This is a two-sequence story: a target protein, and an 80-residue minibinder that was altered step by step to hold it better. The target is a pentapeptide repeat-containing protein from Cyanophyceae, and the stretch used here may be one domain of it: MDAEELLEKYAEDERNFQKVKLNGVELKGADLSEIDLSYADLTGADLSEANLSKAKLISTSLSRASLTGANLSGVEINSTNLSLADLRDADLSGANLSSCNLSNANLDRANLTGANLSGANLTRAALSEAKITGANLYGANLTGADLTGADLSRSNLSAANFQDVNLQGAKLKAVNLNKFNLSGLNLDNVDISGADLGDTNLKKSSLQGANLERSSLQGANLIKANLRKANLKRADLTDARTYGAIIKETDLSGAIMPDGEIFNSDTSKKD
The binder at the outset: PTREEIAEALARFKARARRLAETDEDMAEMLVNLDEAETYPQQYFVVHAMVPYMIGRDPEFEALGREALALLLEQIRAES

Proteins of this family coil their repeats into a regular helix of β-strands, but the site here lies in loops. It runs from L237 to K270 of the target, with K224 added from earlier in the chain. It offers a greasy patch (A245, I247, L252, M257, F263), an exposed aromatic ring (Y243), and charges of both signs: K224, K248, K269 and K270 are positive, while E249, D259, E261 and D266 are negative.

The starting binder met this surface with three helices. On helix 2, D26 and E29 formed salt bridges with K224, M30 lay against Y243, and N33 reached the target's backbone. Helix 3 supplied the middle of the interface, with F45 buried among T242, A245, I247, L252 and M257. Helix 4 added L73, I76 and R77 near E261 and F263. Everything told here, structures and outcomes alike, was computed from predicted complexes and not measured. Each trial was compared with the running best, which at first was the starting binder.

Trial 1 made two replacements, N33G on helix 2 and Y53V on helix 3. The N33 side chain had hydrogen-bonded to the backbone of G244 and A245, and Y53 had packed against Y243. With N33G and Y53V in place, the target was predicted to be engaged about as well as by the running best, which stayed unchanged. G33 made no steady contact, V53 still touched Y243, and the E29 salt bridge with K224 disappeared. Perhaps those polar contacts added little overall, since losing them cost nothing visible.

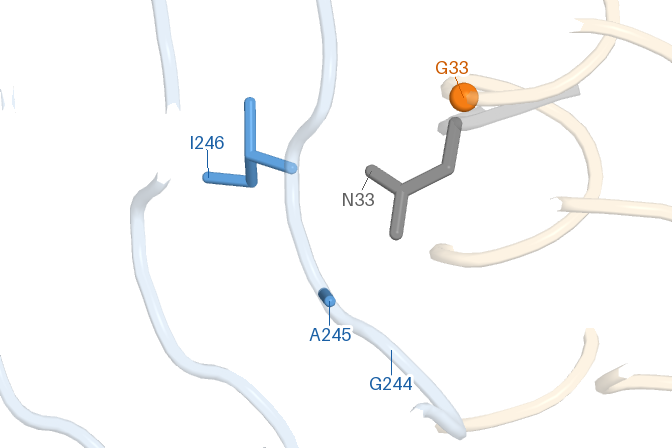
Close-up of N33G, with the old side chain in gray, the new one in orange and target residues G244, A245 and I246 in blue. Each close-up shows one of several predicted models, with close polar atoms joined by dashes; the text follows the consensus of the predictions, so the two can differ.

Trial 2 was a single replacement, F45S, in the middle of helix 3. F45 was the binder's most connected greasy residue, touching T242, A245, I247, L252 and M257. The predicted direction for F45S and binding to the target was downward, and the running best stood. The model no longer settled on a trustworthy arrangement, so no new contacts can be read. The likely reason is that serine, small and polar, cannot fill a greasy pocket that a phenyl ring had occupied.

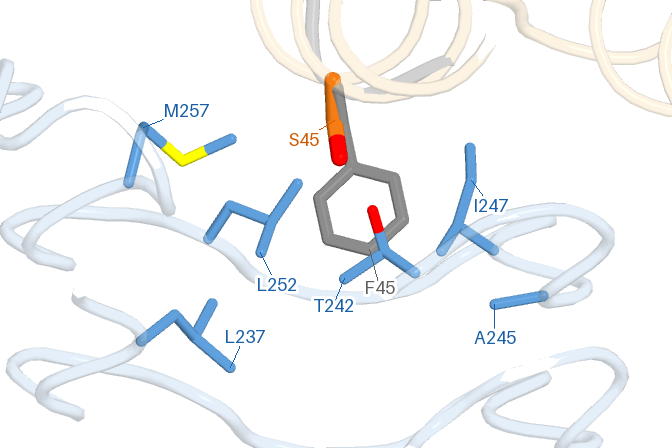
F45S laid onto the earlier design's pose, with target residues L237, T242, A245, I247, L252 and M257.

Trial 3 paired E38L, in the loop before helix 3, with L73E on helix 4. E38 had made only slight contact with K248, and L73 had rested against E261. Where E38L and L73E were made, the binder's predicted affinity slipped, and the design was set aside. Again the model gave no reliable pose. One plausible cause is charge: L73E put a negative side chain beside the target's negative E261, while E38L removed one near the positive K248. The trial cannot say which mattered more.

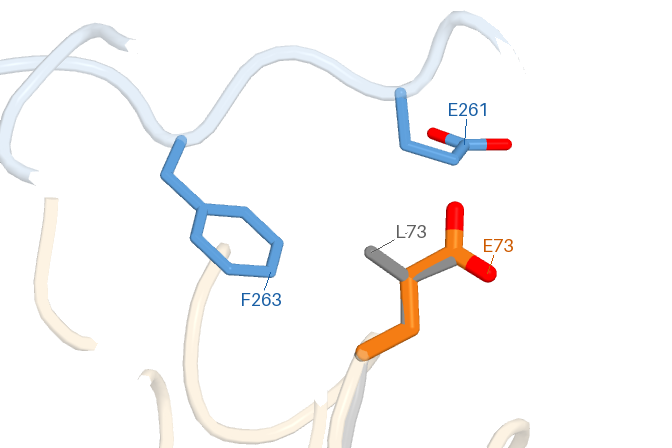
L73E laid onto the earlier design's pose, with target residues E261 and F263.

Trial 4 tested H48Y on helix 3. H48 had packed on P258 and D259 and hydrogen-bonded to D259. The predicted effect of H48Y on the binder's hold on the target was neither tighter nor looser, so the running best did not change. Y48 still lay against P258 and D259 but without the hydrogen bond, while new contacts appeared at the edge: R3 with D271, the backbone of A37 with K270, and T39 with D266. Tyrosine, also a flat ring with a polar group, probably served as a fair substitute for histidine here.

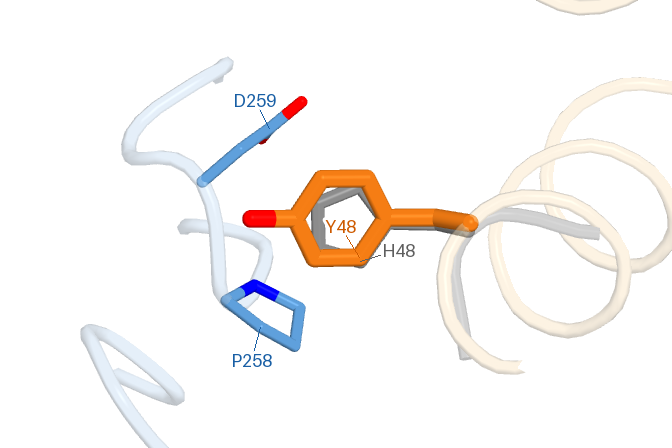
Close-up of H48Y, with target residues P258 and D259.

Trial 5 replaced two neighbors on helix 3, P41D and Y44K. P41 had packed on F263; Y44 had touched F263 too and hydrogen-bonded to D259. Introduced into this binder, P41D and Y44K were predicted to be a neutral change for binding, and they were not carried forward. The binder shifted on the surface. D41 still touched F263, and K44 formed a salt bridge with D259. R3 gained a salt bridge with D271, and the backbones of A37 and Y40 bonded to K270 and S268. In exchange, E29 let go of K224, Q42 lost its bond to the backbone of T250, and F45 lost L252. The new charge pairing may have roughly paid for what was given up.

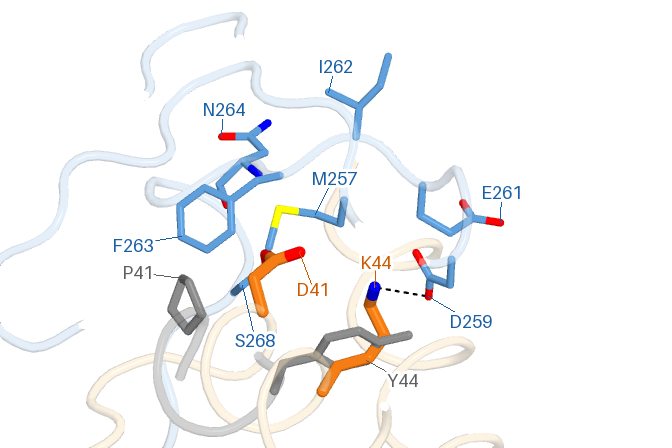
Close-up of P41D and Y44K, with target residues M257, D259, E261, I262, F263, N264 and S268.

Trial 6 combined M30W on helix 2 with V46M on helix 3. M30 had packed on Y243, and V46 on I247. Predicted affinity for the M30W and V46M variant went down, leaving the running best in place. No dependable pose emerged, so there are no contacts to compare. Both replacements enlarged a side chain already against the target, and there may not have been room for the extra bulk, though the pair cannot be separated.

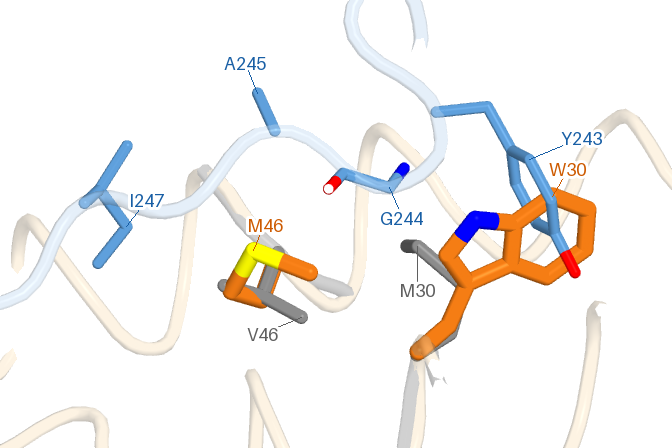
M30W and V46M laid onto the earlier design's pose, with target residues Y243, G244, A245 and I247.

Trial 7 joined E29R on helix 2 to F45Y on helix 3. E29 had formed a salt bridge with K224, and F45 was the central greasy contact already met in trial 2. With E29R and F45Y in place, the target was predicted to be engaged worse than by the running best, and the variant was dropped. The model was again unsure of the pose. E29R set a positive charge facing the positive K224, and F45Y brought a hydroxyl into greasy surroundings; either could have hurt.

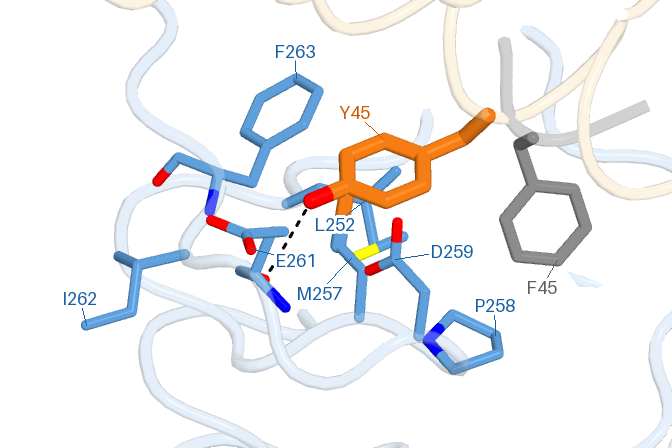
Close-up of F45Y, with target residues L252, M257, P258, D259, E261, I262 and F263.

Trial 8 changed the end of the binder, with I76Y on helix 4 and S80H at the last residue. I76 had packed on F263, and S80 on N264. The predicted direction for I76Y and S80H together was upward, and this variant became the running best. Y76 packed on F263 and N264 and hydrogen-bonded to their backbone, H80 touched S265, and Y44 and F45 picked up M257, E261 and L237. The E29 salt bridge and part of N33's bonding were lost. Larger side chains that can both pack and hydrogen-bond probably covered this edge more fully, though the credit belongs to the pair.

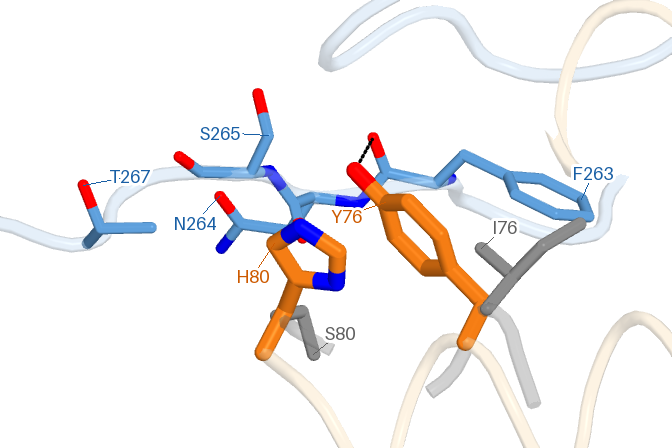
Close-up of I76Y and S80H, with target residues F263, N264, S265 and T267.

Trial 9 built on that design with M30V on helix 2 and H48L on helix 3. M30 packed on Y243, and H48 on P258 and D259. Where M30V and H48L were made, the binder's predicted affinity climbed, and both were carried forward. V30 and L48 kept the same neighbors as the residues they replaced, while D26 lost its packing on Y243. The contacts therefore do not explain the gain. A greasy leucine may simply suit P258 better than histidine did, but M30V could be responsible instead.

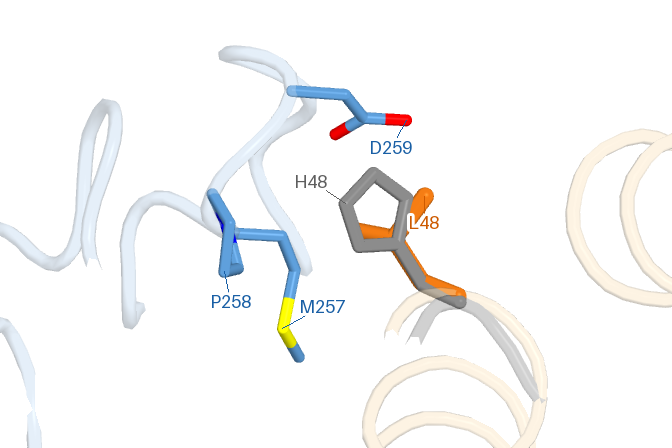
Close-up of H48L, with target residues M257, P258 and D259.

Trial 10 returned to position 76 with Y76A, replacing the tyrosine brought in by trial 8. In the running best, Y76 packed on F263 and N264. The predicted effect of Y76A on the binder's hold on the target was tighter, and alanine took the place of tyrosine in the running best. A76 touched only F263, and E29 regained its salt bridge with K224. Less contact at the site itself gave a better result, so perhaps the smaller residue let the binder sit more comfortably.

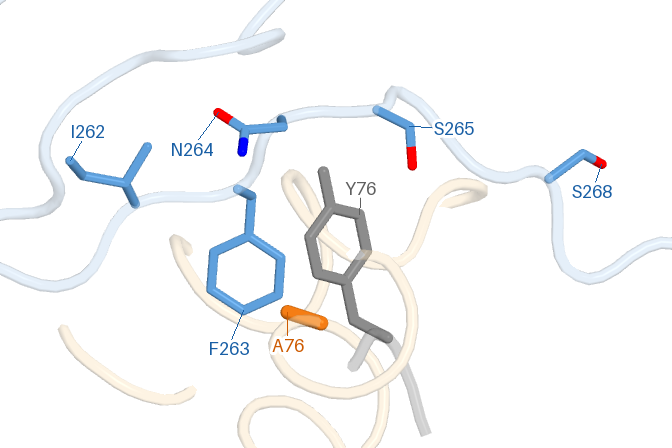
Close-up of Y76A, with target residues I262, F263, N264, S265 and S268.

Trial 11 made two replacements, Q42R on helix 3 and I55K in a loop. Q42 packed on I247 and hydrogen-bonded to the backbone of T250; I55 had no steady contact with the target. Introduced into this binder, Q42R and I55K were together predicted to be an improvement for binding, and the variant became the running best. R42 kept both of glutamine's contacts, added E249 and D266, and formed a salt bridge with D266. K55 still touched nothing. Elsewhere A49 reached Y243, while E29, V30 and E36 lost contacts. A positive charge between two acidic residues is the likeliest reason.

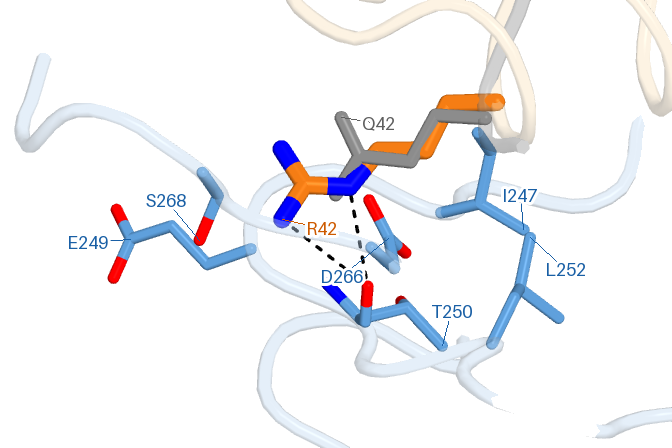
Close-up of Q42R, with target residues I247, E249, T250, L252, D266 and S268.

Trial 12 was A37M, in the loop between helices 2 and 3. A37 had only grazed I247. Predicted affinity for the A37M variant went down, and by a large margin, so A37 stayed. M37 found no steady contact of its own. V30, E36 and Y40 gained neighbors, but F45 lost A245, A49 lost Y243, and H80 lost its hydrogen bond to N264. A long side chain at this close-fitting spot may have disturbed the residues around it.

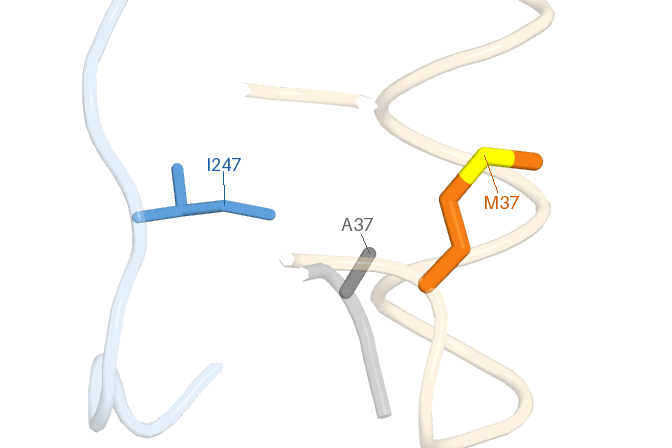
Close-up of A37M, with target residue I247.

Trial 13 placed two aromatic residues on helix 2, D26W and E36Y. D26 formed a salt bridge with K224, and E36 made slight contact with K248. With D26W and E36Y in place, the target was predicted to be engaged far worse than by the running best, which was kept. The pose was too uncertain to read. Both replacements removed a negative charge close to a target lysine, a plausible cause, although their shares cannot be told apart.

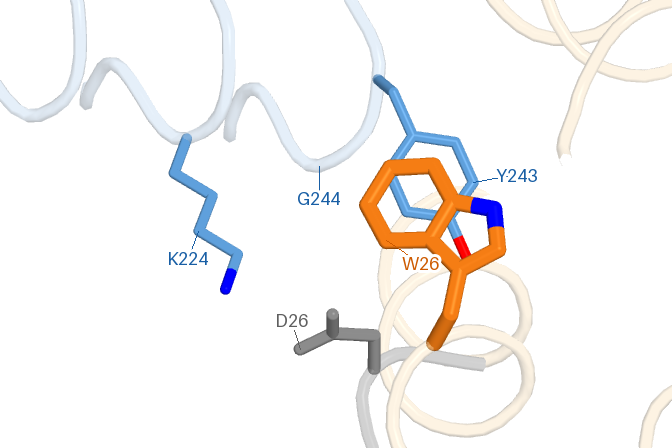
D26W laid onto the earlier design's pose, with target residues K224, Y243 and G244.

Trial 14 trimmed two side chains, with V30A on helix 2 and E38A in the loop. V30 packed on Y243, and E38 lightly touched K269 and K270. The predicted direction for V30A and E38A was steeply downward, and neither was kept. A30 still met Y243, A38 still brushed K270, and D26, M50 and L73 even gained contacts. The contact changes do not account for so large a loss. Less greasy surface at 30 and a missing negative charge at 38 are possible contributors.

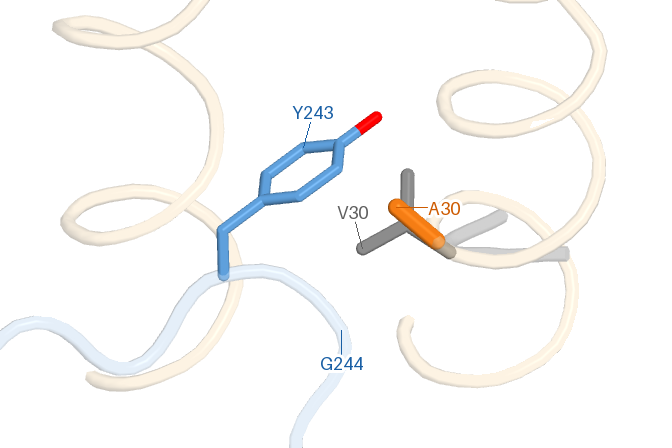
Close-up of V30A, with target residues Y243 and G244.

Trial 15 was A49V on helix 3. A49 packed on T242 and Y243. Where A49V was made, the binder's predicted affinity slipped badly, and alanine remained. V49 touched the same two residues, D26 and E29 gained bonds to Y243 and K224, and L73 reached F263, yet F45 lost A245. Valine is only slightly larger, but the extra bulk may have pushed against a tightly packed spot.

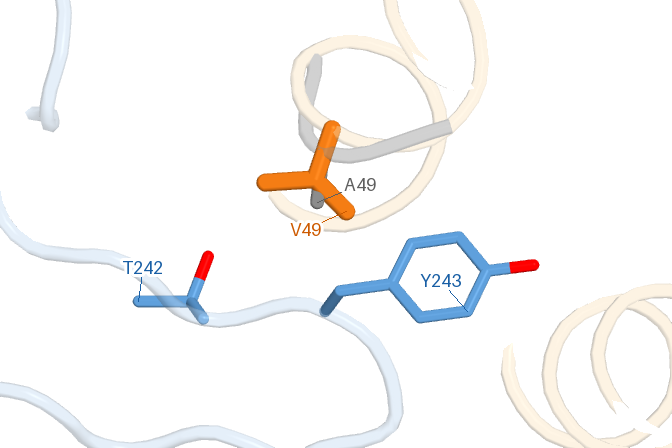
Close-up of A49V, with target residues T242 and Y243.

Trial 16 went back to position 42 with R42Y. R42 packed on I247, E249 and D266, bonded to the backbone of T250, and held D266 in a salt bridge. The predicted effect of R42Y on the binder's hold on the target was much looser, and arginine was retained. Y42 kept I247 and the T250 backbone bond and added L252, but E249 and D266 were gone. T39 and P41 lost D266 too, and F45 lost A245. Tyrosine can pack, but it lacks the positive charge that suits this acidic corner.

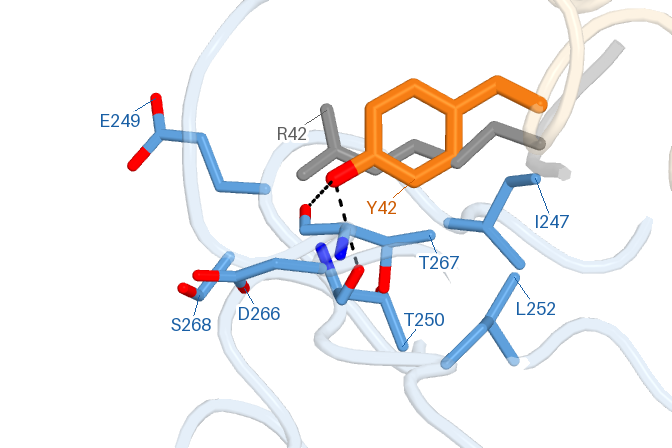
Close-up of R42Y, with target residues I247, E249, T250, L252, D266, T267 and S268.

The overall best was therefore the design from trial 11, predicted to be far better than the starting binder. It differs by M30V, Q42R, H48L, I55K, I76A and S80H: PTREEIAEALARFKARARRLAETDEDMAEVLVNLDEAETYPRQYFVVLAMVPYMKGRDPEFEALGREALALLLEQARAEH

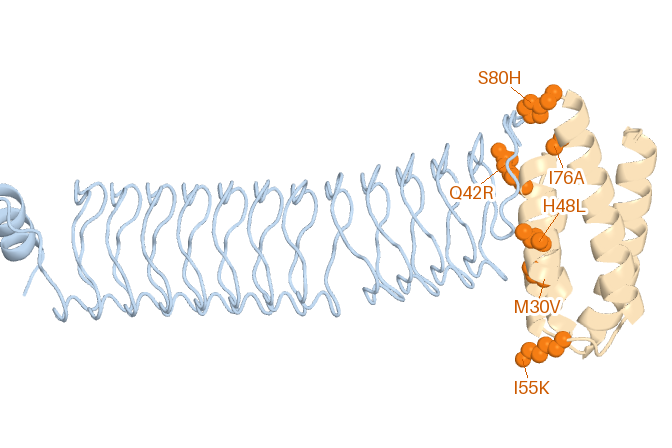
The whole final complex, with the target in pale blue, the binder in pale orange, and the side chains that differ from the start as orange spheres.

For this target, the predictions favored a greasy center with well-placed charges around it. Position 45 carried that center: phenylalanine filled the pocket, serine alone was worse, and tyrosine was worse in company with E29R. Small residues were favored at 37 and 49, where methionine and valine each did great harm on their own. At 30, valine belonged to a winning pair, while tryptophan and alanine each belonged to losing ones, which hints at a middling greasy side chain.

At 42, arginine clearly beat tyrosine, and its pairing with D266 is the best explanation; its gain over glutamine came alongside I55K. Negative residues at 26 and 29 suit K224, and replacing them went badly, though always with a second change. Position 73 probably wants to stay greasy and free of negative charge beside E261, with the same caution.

Other positions were more forgiving. Tyrosine matched histidine at 48, and leucine there was part of an improvement. Position 76 favored alanine over tyrosine, though alanine was never tested directly against the original isoleucine. The paired changes at 33 and 53, and at 41 and 44, made little difference. What to avoid, then, is polarity in the central pocket, bulk where helix 3 and the loop before it sit close to the target, and charges that face their own kind.